# Changing a minibinder against ribosomal protein mL53

The target is mL53, a protein of the large subunit of the mitochondrial ribosome, here from the frog group Hyloidea.

Target sequence: MAAAKGMNVVLKSVRSISVRLCPLRPNVQSTREFLEVINIKKIRTTNTNCKIDVDVRHDNSEPVVDILFGDGERLVIKSENVTCKEMLAKLSAVCSTKDQQAKEKK

The site combines an exposed strand edge, the loops around it and a neighbouring helical surface. Facing it is an 88-residue minibinder.

Starting binder sequence: NDEGLPEMRFKIDEKMFSGFSKKDKEEIKKEGKRVAKKNGVNLIIEFVDFGTEKDEKAMKKYALLVFQIIIQLFPELKDFFEEILKKN

Co-folded model of the target and the binder:
């Protein structure tokens, strides 16, 4: 958890983050950790318009993190075997690229 | 209006709370929103029928698991959720 907090994620280009998880399933810890990190005040306040939706299921469905960007692109991570650090690194990389592209267009 | 507060919406399979009264569900929504607002978040809790089969024998286990996810994000809710579990 502390190592994941060292990621500097800026959510400026993110329209929404949707998380699906079934707490009965054994491999949801990294998805719960991802939720905890994006709720940290430092990260959350980088975009107060970013909606976070959490679907808590009973159906033993696999965990999914679904990120919708402001430009309409989506990043979908089947998070069962993905660490929180890996998810944050990918999110940060895409956000950085899109933030840079926004600056260049203006 | 929770203007400027980031929105977090939990859609919880209502089957995991099948033994809870409407009153208890409304109190969960209200206290979640109150505590989250103090932490700068507009928290909306919904109990949704996803059409899954009900398992009443495990109800308290399911509710506890859901509460633990929320407590991880908003620790101040722990005592309230424990009281709700005792009532049910």
């Amino acid at each position: 958890m502390a190592a994941a907090k060292g990621m500097n994620v800026v959510l400026k280009s993110v329209r929404s983050i949707s998380v699906r998880l079934c707490p009965l399933r054994p491999n949801v810890q990294s998805t719960r950790e991802f939720l905890e990190v994006i709720n940290i005040k430092k990260i959350r306040t980088t975009n107060t318009n970013c909606k976070i939706d959490v679907d808590v299921r009973h159906d033993n469905s696999e965990p999914v993190v679904d990120i919708l960007f402001g430009d309409g692109e989506r990043l979908v991570i089947k998070s069962e075997n993905v660490t929180c650090k890996e998810m944050l690194a990918k999110l940060s990389a895409v956000c950085s690229t899109k933030d840079q592209q926004a600056k260049e267009k203006k | 209006n929770d203007e400027g507060l980031p929105e977090m919406r939990f859609k919880i399979d209502e089957k995991m709370f099948s033994g809870f009264s409407k009153k208890d569900k409304e109190e969960i929504k209200k206290e979640g929103k109150r505590v989250a607002k103090k932490n700068g978040v507009n928290l909306i809790i919904e109990f949704v029928d996803f059409g899954t089969e009900k398992d009443e024998k495990a109800m308290k286990k399911y509710a506890l698991l859901v509460f633990q996810i929320i407590i991880q994000l908003f620790p101040e809710l722990k005592d309230f959720f424990e009281e709700i579990l005792k009532k049910n």

The binder's first strand, residues 7 to 13, pairs backbone to backbone with the target's Ile52, Val54 and Val56. Its second helix lies against the target's Pro23, Leu24, Arg32, Leu35 and Glu36. Every structure and effect described here is a model's prediction, plausible but never checked by experiment.

Each design makes changes to the reference, meaning the best binder so far, and is compared with it. All changed residues belong to the binder.

## 1. Phe10Glu

How would you assess the effect of Phe10Glu on affinity for the target? Predicted affinity falls sharply.

Phe10, on the binder's pairing strand, rests against the target's Val54 and Val56. Glutamate finds no lasting partner, and the binder settles differently: its Pro6 and Glu7 lose contacts, while its Val41 and Asn42 move onto the target's strand. A charge is probably costly to bury against these greasy valines. The starting binder remains the reference.

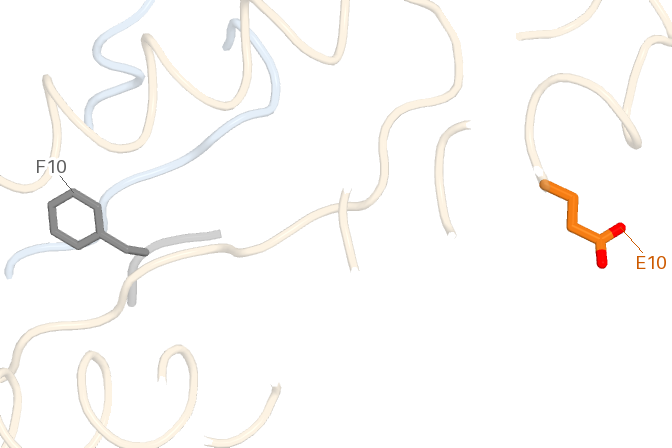
Phe10Glu, with the old binder laid onto the new pose and the old side chain gray, the new one orange and target residues blue in all close-ups, though none is near enough to draw here. These views use one predicted model apiece and draw its polar contacts as dashes; only those that persist from model to model count as bonds in the text.

## 2. Gln68Asp and Leu73Ile

Would you expect Gln68Asp with Leu73Ile to destabilise the complex? No, its computed stability stays about the same.

Both sit on the binder's second helix. Gln68 only grazes the target's Arg32, whereas Asp68 hydrogen-bonds to it through the backbone. Ile73 keeps the hydrophobic contact with the target's Leu35 and trades its Glu36 for its Asn39. These small exchanges seem to amount to little, and neither change is kept.

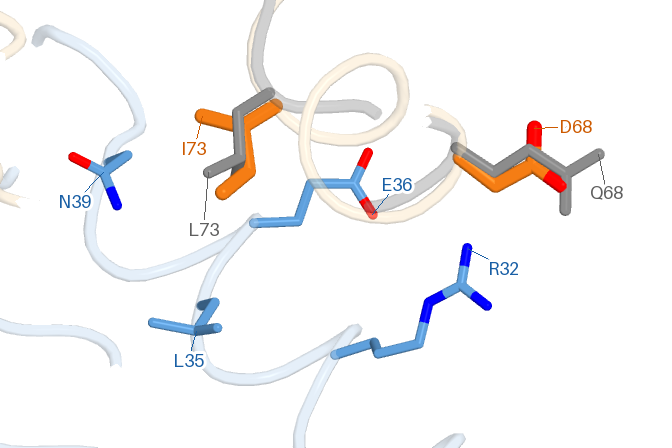
Leu73Ile and Gln68Asp, with the target's Arg32, Leu35, Glu36 and Asn39.

## 3. Tyr62Ile and Phe74Thr

What happens when the binder carries Tyr62Ile and Phe74Thr? Binding is predicted to stay level.

Ile62, on the second helix, still covers the target's Leu24 and also reaches its His58. In the loop after that helix, Thr74 gives up a faint touch on the target's Asn39. The binder's Ile12 and Asp13 let go of the target's Val56, but new contacts from the binder's Thr52 and Lys61 may compensate. The reference stands.

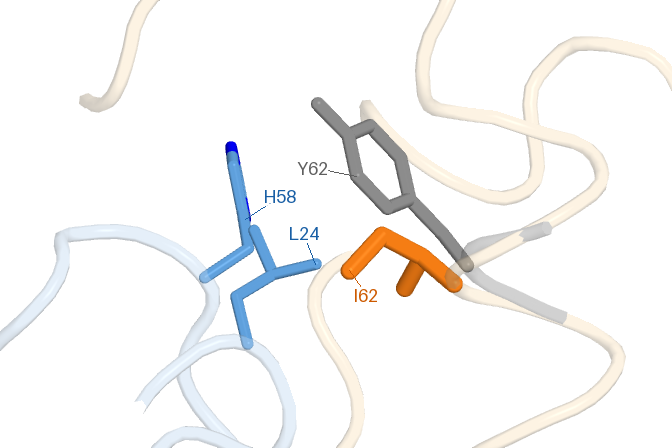
Tyr62Ile, with the target's Leu24 and His58.

## 4. Glu7Phe

What is the binding verdict on Glu7Phe? Indifferent: the model shows no real difference.

Glu7 opens the pairing strand, lying against the target's Lys51 and close to the like charge of its Asp53. Phenylalanine removes both the contact and the charge, while the backbone bond to the target's Ile52 survives. Any relief from repulsion may be offset by the lost contact. The change is dropped.

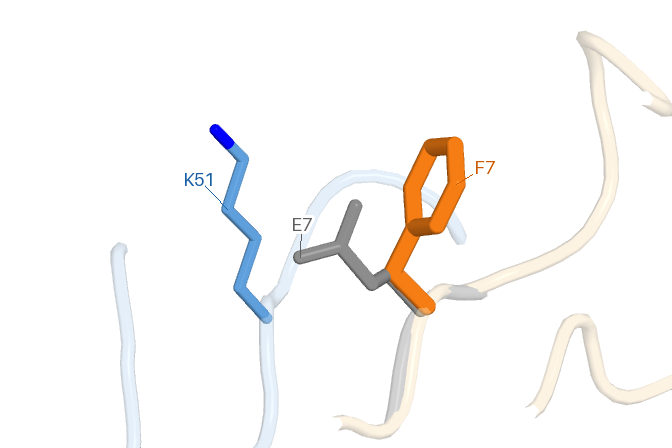
Glu7Phe, with the target's Lys51.

## 5. Lys61Tyr

Does Lys61Tyr weaken or strengthen the binder's grip? It strengthens it, according to the prediction.

Lys61, on the second helix, has no regular partner on the target, and Tyr61 just brushes the target's Leu24. An aromatic ring may suit that hydrophobic neighbour better than a charged chain does, but so light a touch hardly explains the gain. This design becomes the reference.

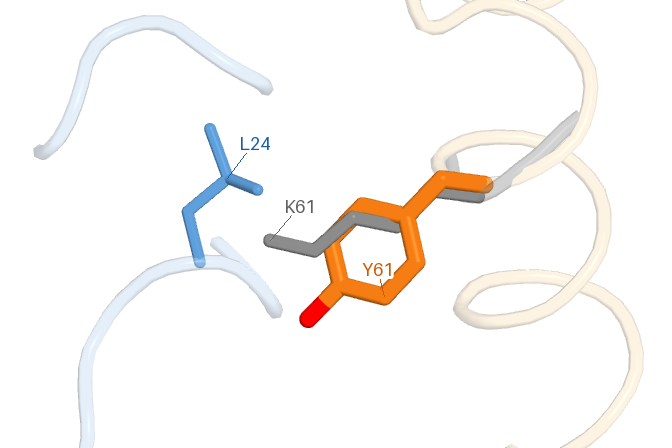
Lys61Tyr, with the target's Leu24.

## 6. Pro6Ile and Arg9Met

What verdict would you give Pro6Ile with Arg9Met? Neutral; modelled binding is flat.

In the loop before the strand, Ile6 meets the target's Arg44 and Thr48 just as proline does. Met9 preserves the backbone bonds to the target's Ile52 and Val54, as we might expect, since strand pairing uses atoms that both amino acids share. Neither change is carried forward.

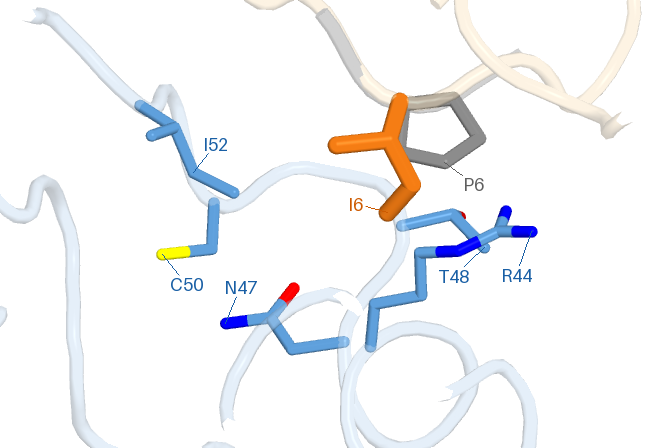
Pro6Ile, with the target's Arg44, Asn47, Thr48, Cys50 and Ile52.

## 7. Leu5Val and Tyr62Phe

How do Leu5Val and Tyr62Phe together affect affinity? Computed affinity decreases.

Val5, in the opening loop, skims the target's Thr48 as leucine does, and Phe62 still leans on the target's Leu24. The pair removes a methylene and a hydroxyl while leaving these contacts intact, so the contacts do not explain the loss, and we cannot assign it to either change. The Lys61Tyr design remains the reference.

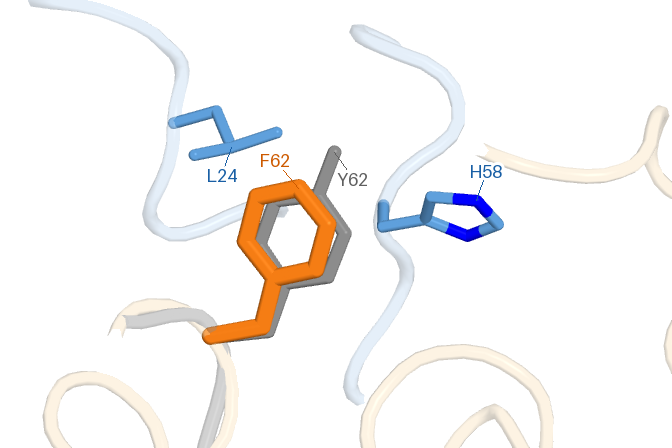
Tyr62Phe, with the target's Leu24 and His58.

## 8. Phe10Ser

Should we expect Phe10Ser to destabilise the complex? No, stability is likely to be much the same.

Small, polar serine gives up the ring's contact with the target's Val56 and only just reaches its Val54. The end of the binder's strand loosens, while its Tyr62 bonds to the backbone of the target's Val56 and its Tyr61 settles against the target's Leu24. Compare glutamate at this position: its charge, more than the missing ring, now looks like the trouble. Phe10 stays.

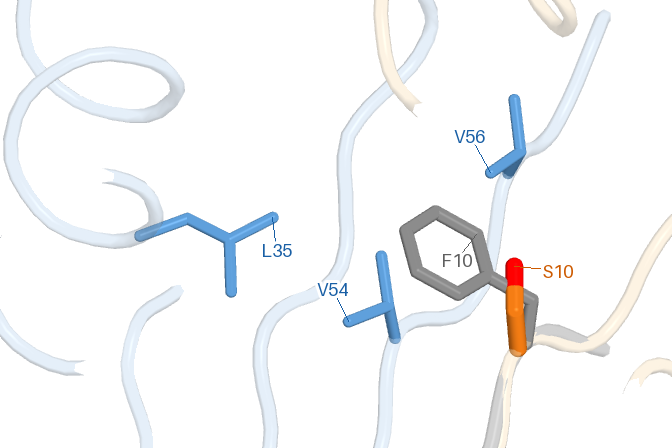
Phe10Ser, with the target's Leu35, Val54 and Val56.

## 9. Val66Asn

What becomes of binding with Val66Asn? It probably holds level.

Val66, on the second helix, is almost out of reach of the target's Val56, and asparagine makes fuller contact. However, the binder's Asp13 loses its backbone bond to that same valine, and its Met16 leaves the target's Pro23. One contact seems to be bought with others, and the reference is unaltered.

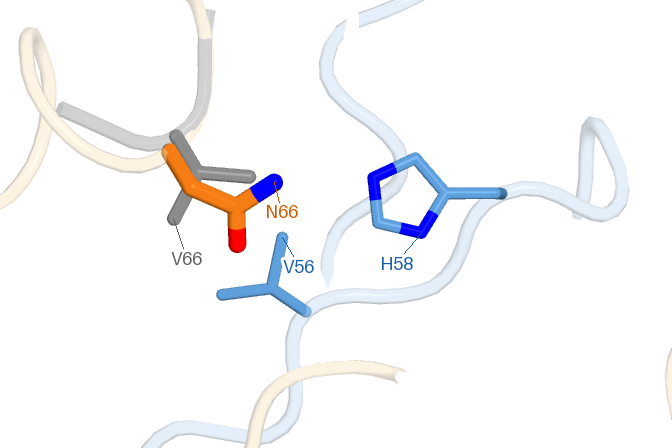
Val66Asn, with the target's Val56 and His58.

## 10. Glu7Asn and Lys11Asn

And the verdict on Glu7Asn with Lys11Asn? Favourable: binding is predicted to be stronger.

Both lie on the pairing strand and retain their backbone bonds. Asn7 removes the negative charge near the target's Asp53. Lys11 simply rests against the target's Asp55, whereas Asn11 hydrogen-bonds to both aspartates; a short amide is plausibly a well-placed donor for these carboxylates. The binder's Asn1 also engages the target's Thr48 and Asn49.

We cannot divide the credit, although Glu7Phe suggests that removing the charge is not enough by itself. Both changes join Tyr61 in the new reference.

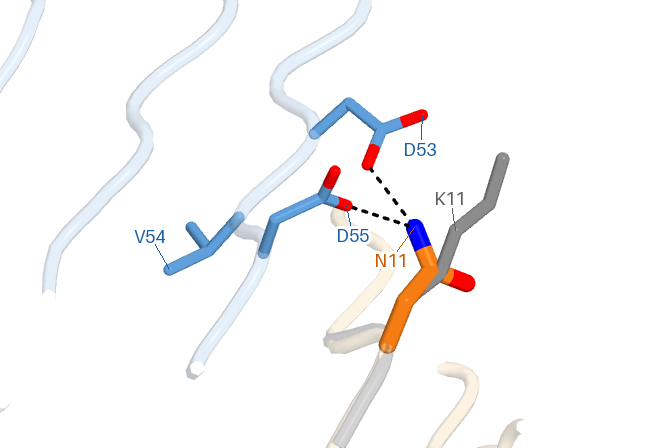
Lys11Asn, with the target's Asp53, Val54 and Asp55.

## 11. Gln72Lys

Would you say Gln72Lys loosens or tightens the hold on the target? Neither; in the model it is essentially unchanged.

Gln72, on the second helix, hydrogen-bonds to the target's Arg32 and Glu36, since an amide can both accept and donate. Lysine loses those bonds and only lies alongside the glutamate. Charge attraction may make up the difference, or the bonds may be worth little. Gln72 is retained.

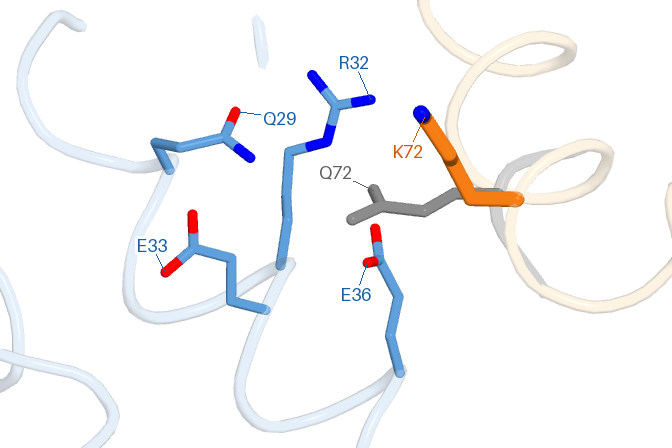
Gln72Lys, with the target's Gln29, Arg32, Glu33 and Glu36.

## 12. Phe10Tyr and Gln72Tyr

How would you judge Phe10Tyr with Gln72Tyr? Unfavourable; predicted binding goes down.

Tyr10 holds the target's Val54 but loses its Val56, as do the binder's Ile12 and Asp13. Tyr72 bonds to the target's Glu36 but leaves its Arg32. These larger side chains may fit poorly, yet Phe10Ser loosens the strand similarly without a penalty, so the cause is uncertain. Both changes are discarded.

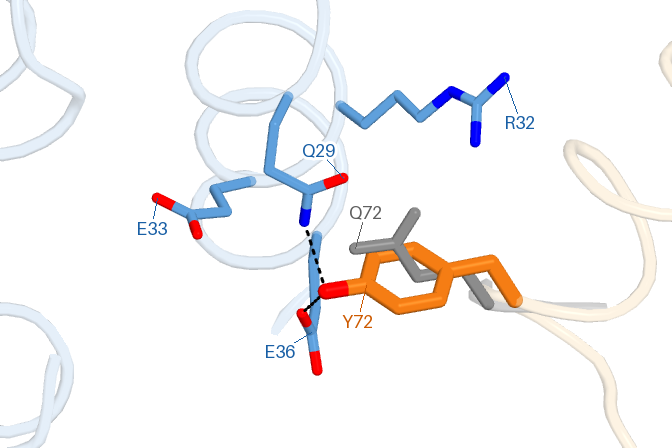
Gln72Tyr, with the target's Gln29, Arg32, Glu33 and Glu36.

## 13. Tyr62His

What effect does Tyr62His have on affinity? The prediction shows none to speak of.

In the current reference, Tyr62 spans the target's Leu24 and His58. The smaller, more polar histidine releases the leucine and hydrogen-bonds to the target's histidine. This looks like an even trade of hydrophobic contact for polar contact, and Tyr62 stays.

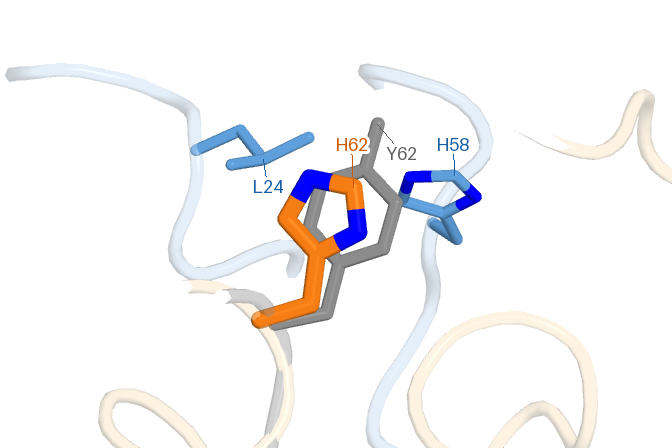
Tyr62His, with the target's Leu24 and His58.

## 14. Phe10Leu and Asp13Glu

Would Phe10Leu with Asp13Glu destabilise the complex? Yes, it is likely destabilised.

Leu10 reaches the target's Val54 but not its Val56. At the strand's end, the longer Glu13 keeps the backbone bond to that Val56 and lies against the target's Arg57 and His58, but lacks aspartate's hydrogen bond to the histidine. That bond also disappears in design 6 at no evident cost, so no single lost contact clearly accounts for this result. The reference holds.

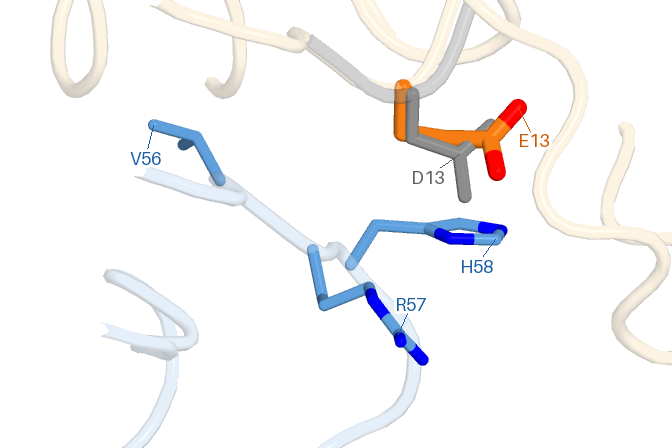
Asp13Glu, with the target's Val56, Arg57 and His58.

## 15. Met16Tyr and Phe50Tyr

What happens to binding with Met16Tyr and Phe50Tyr? It is expected to remain about where it is.

Both are loop residues. Tyr16 keeps methionine's contacts with the target's Pro23 and His58, extends to its Val56 and Arg57, and bonds to the arginine's backbone. Tyr50 hydrogen-bonds to the target's Asp55, but the binder's Asn11 loses its hold on that aspartate. A wider footprint need not mean a better design, and the pair is set aside.

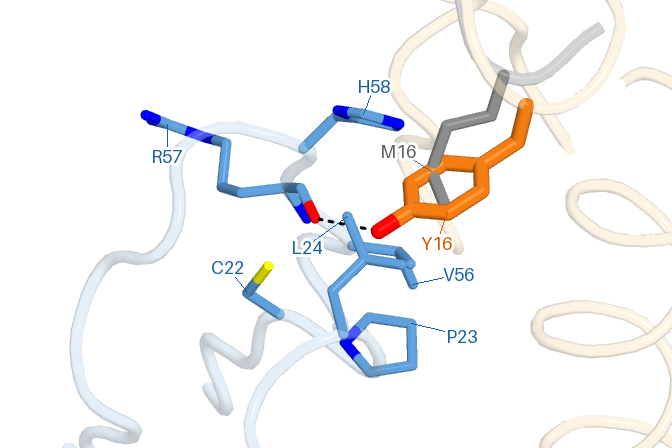
Met16Tyr, with the target's Cys22, Pro23, Leu24, Val56, Arg57 and His58.

## 16. Phe50Tyr

What is the verdict on Phe50Tyr alone? Indifferent: computed binding hardly moves.

The ring stays against the target's Arg57, and the added hydroxyl turns a simple contact with its Asp55 into a hydrogen bond. The binder's Asn11 sits less closely against that aspartate, perhaps because the two compete for it. Comparison with design 15 suggests that Met16Tyr adds little either. Phe50 remains.

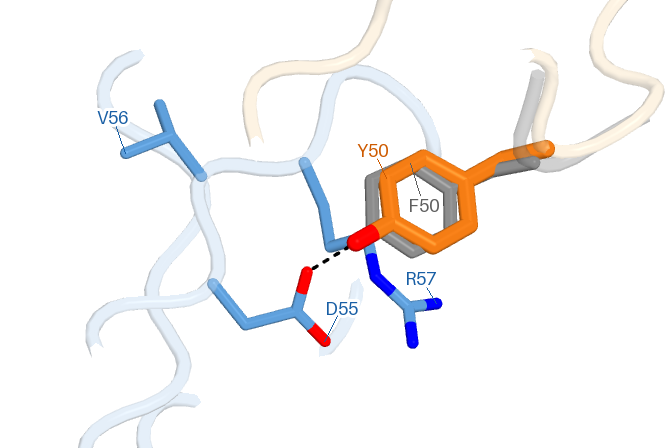
Phe50Tyr, with the target's Asp55, Val56 and Arg57.

## 17. Val41Ile and Gln72Leu

Can you tell me whether Val41Ile with Gln72Leu weakens or strengthens the grip? Neither; the modelled grip is about equal.

Ile41, in a loop, meets the target's Arg44 as valine does. Leu72 stays beside the target's Glu36 but cannot form glutamine's side-chain hydrogen bonds. Taken with Gln72Lys, this suggests those bonds are dispensable, perhaps because water serves the charged partners equally well. Neither change is adopted.

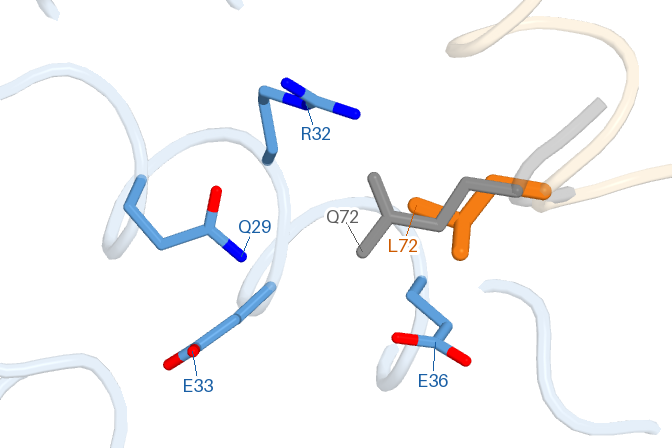
Gln72Leu, with the target's Gln29, Arg32, Glu33 and Glu36.

## 18. Pro6Asn

What verdict would you give Pro6Asn? Neutral; binding is predicted to be flat.

Asn6 retains proline's contacts with the target's Arg44 and Thr48 and adds hydrogen bonds to the arginine, including its backbone. Meanwhile, the binder's Asn1 loses bonds to the target's Thr48 and Asn49. Gains and losses in this opening loop appear to cancel, so Pro6 stays.

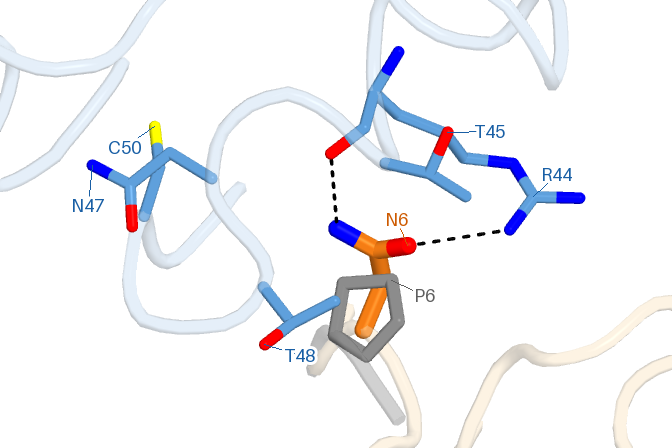
Pro6Asn, with the target's Arg44, Thr45, Asn47, Thr48 and Cys50.

## The best design

The best binder is design 10, carrying Glu7Asn, Lys11Asn and Lys61Tyr. It is predicted to bind far better than the starting binder, and its interface is modelled with confidence.

Final binder sequence: NDEGLPNMRFNIDEKMFSGFSKKDKEEIKKEGKRVAKKNGVNLIIEFVDFGTEKDEKAMKYYALLVFQIIIQLFPELKDFFEEILKKN

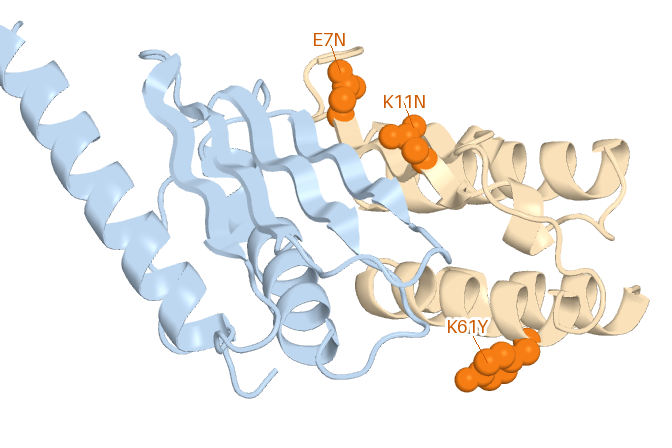
The whole final complex, with the target pale blue, the binder pale orange and the side chains that differ from the start as orange spheres.

## What this target wants from a binder

The predictions favour a binder whose residues 7 to 13 pair with the target's Ile52, Val54 and Val56. Along that strand, they favour neutral amides at 7 and 11, taken as a pair, near the target's Asp53 and Asp55. Position 10 faces the valines and should be uncharged: phenylalanine fits, serine is tolerated, and glutamate brings the largest predicted loss.

On the second helix, they favour tyrosine over lysine at 61, near the target's Leu24. The binder's hydrophobic Leu65, Ile69 and Leu73 cover the target's Pro23 and Leu35, though their importance is not tested individually. Binder positions 6, 50, 62 and 72 each accept some alternatives, and extra hydrogen bonds there bring no predicted gain.

Besides glutamate at 10, the predictions advise against Leu5Val with Tyr62Phe, Phe10Tyr with Gln72Tyr, and Phe10Leu with Asp13Glu, without showing which member of each pair is responsible.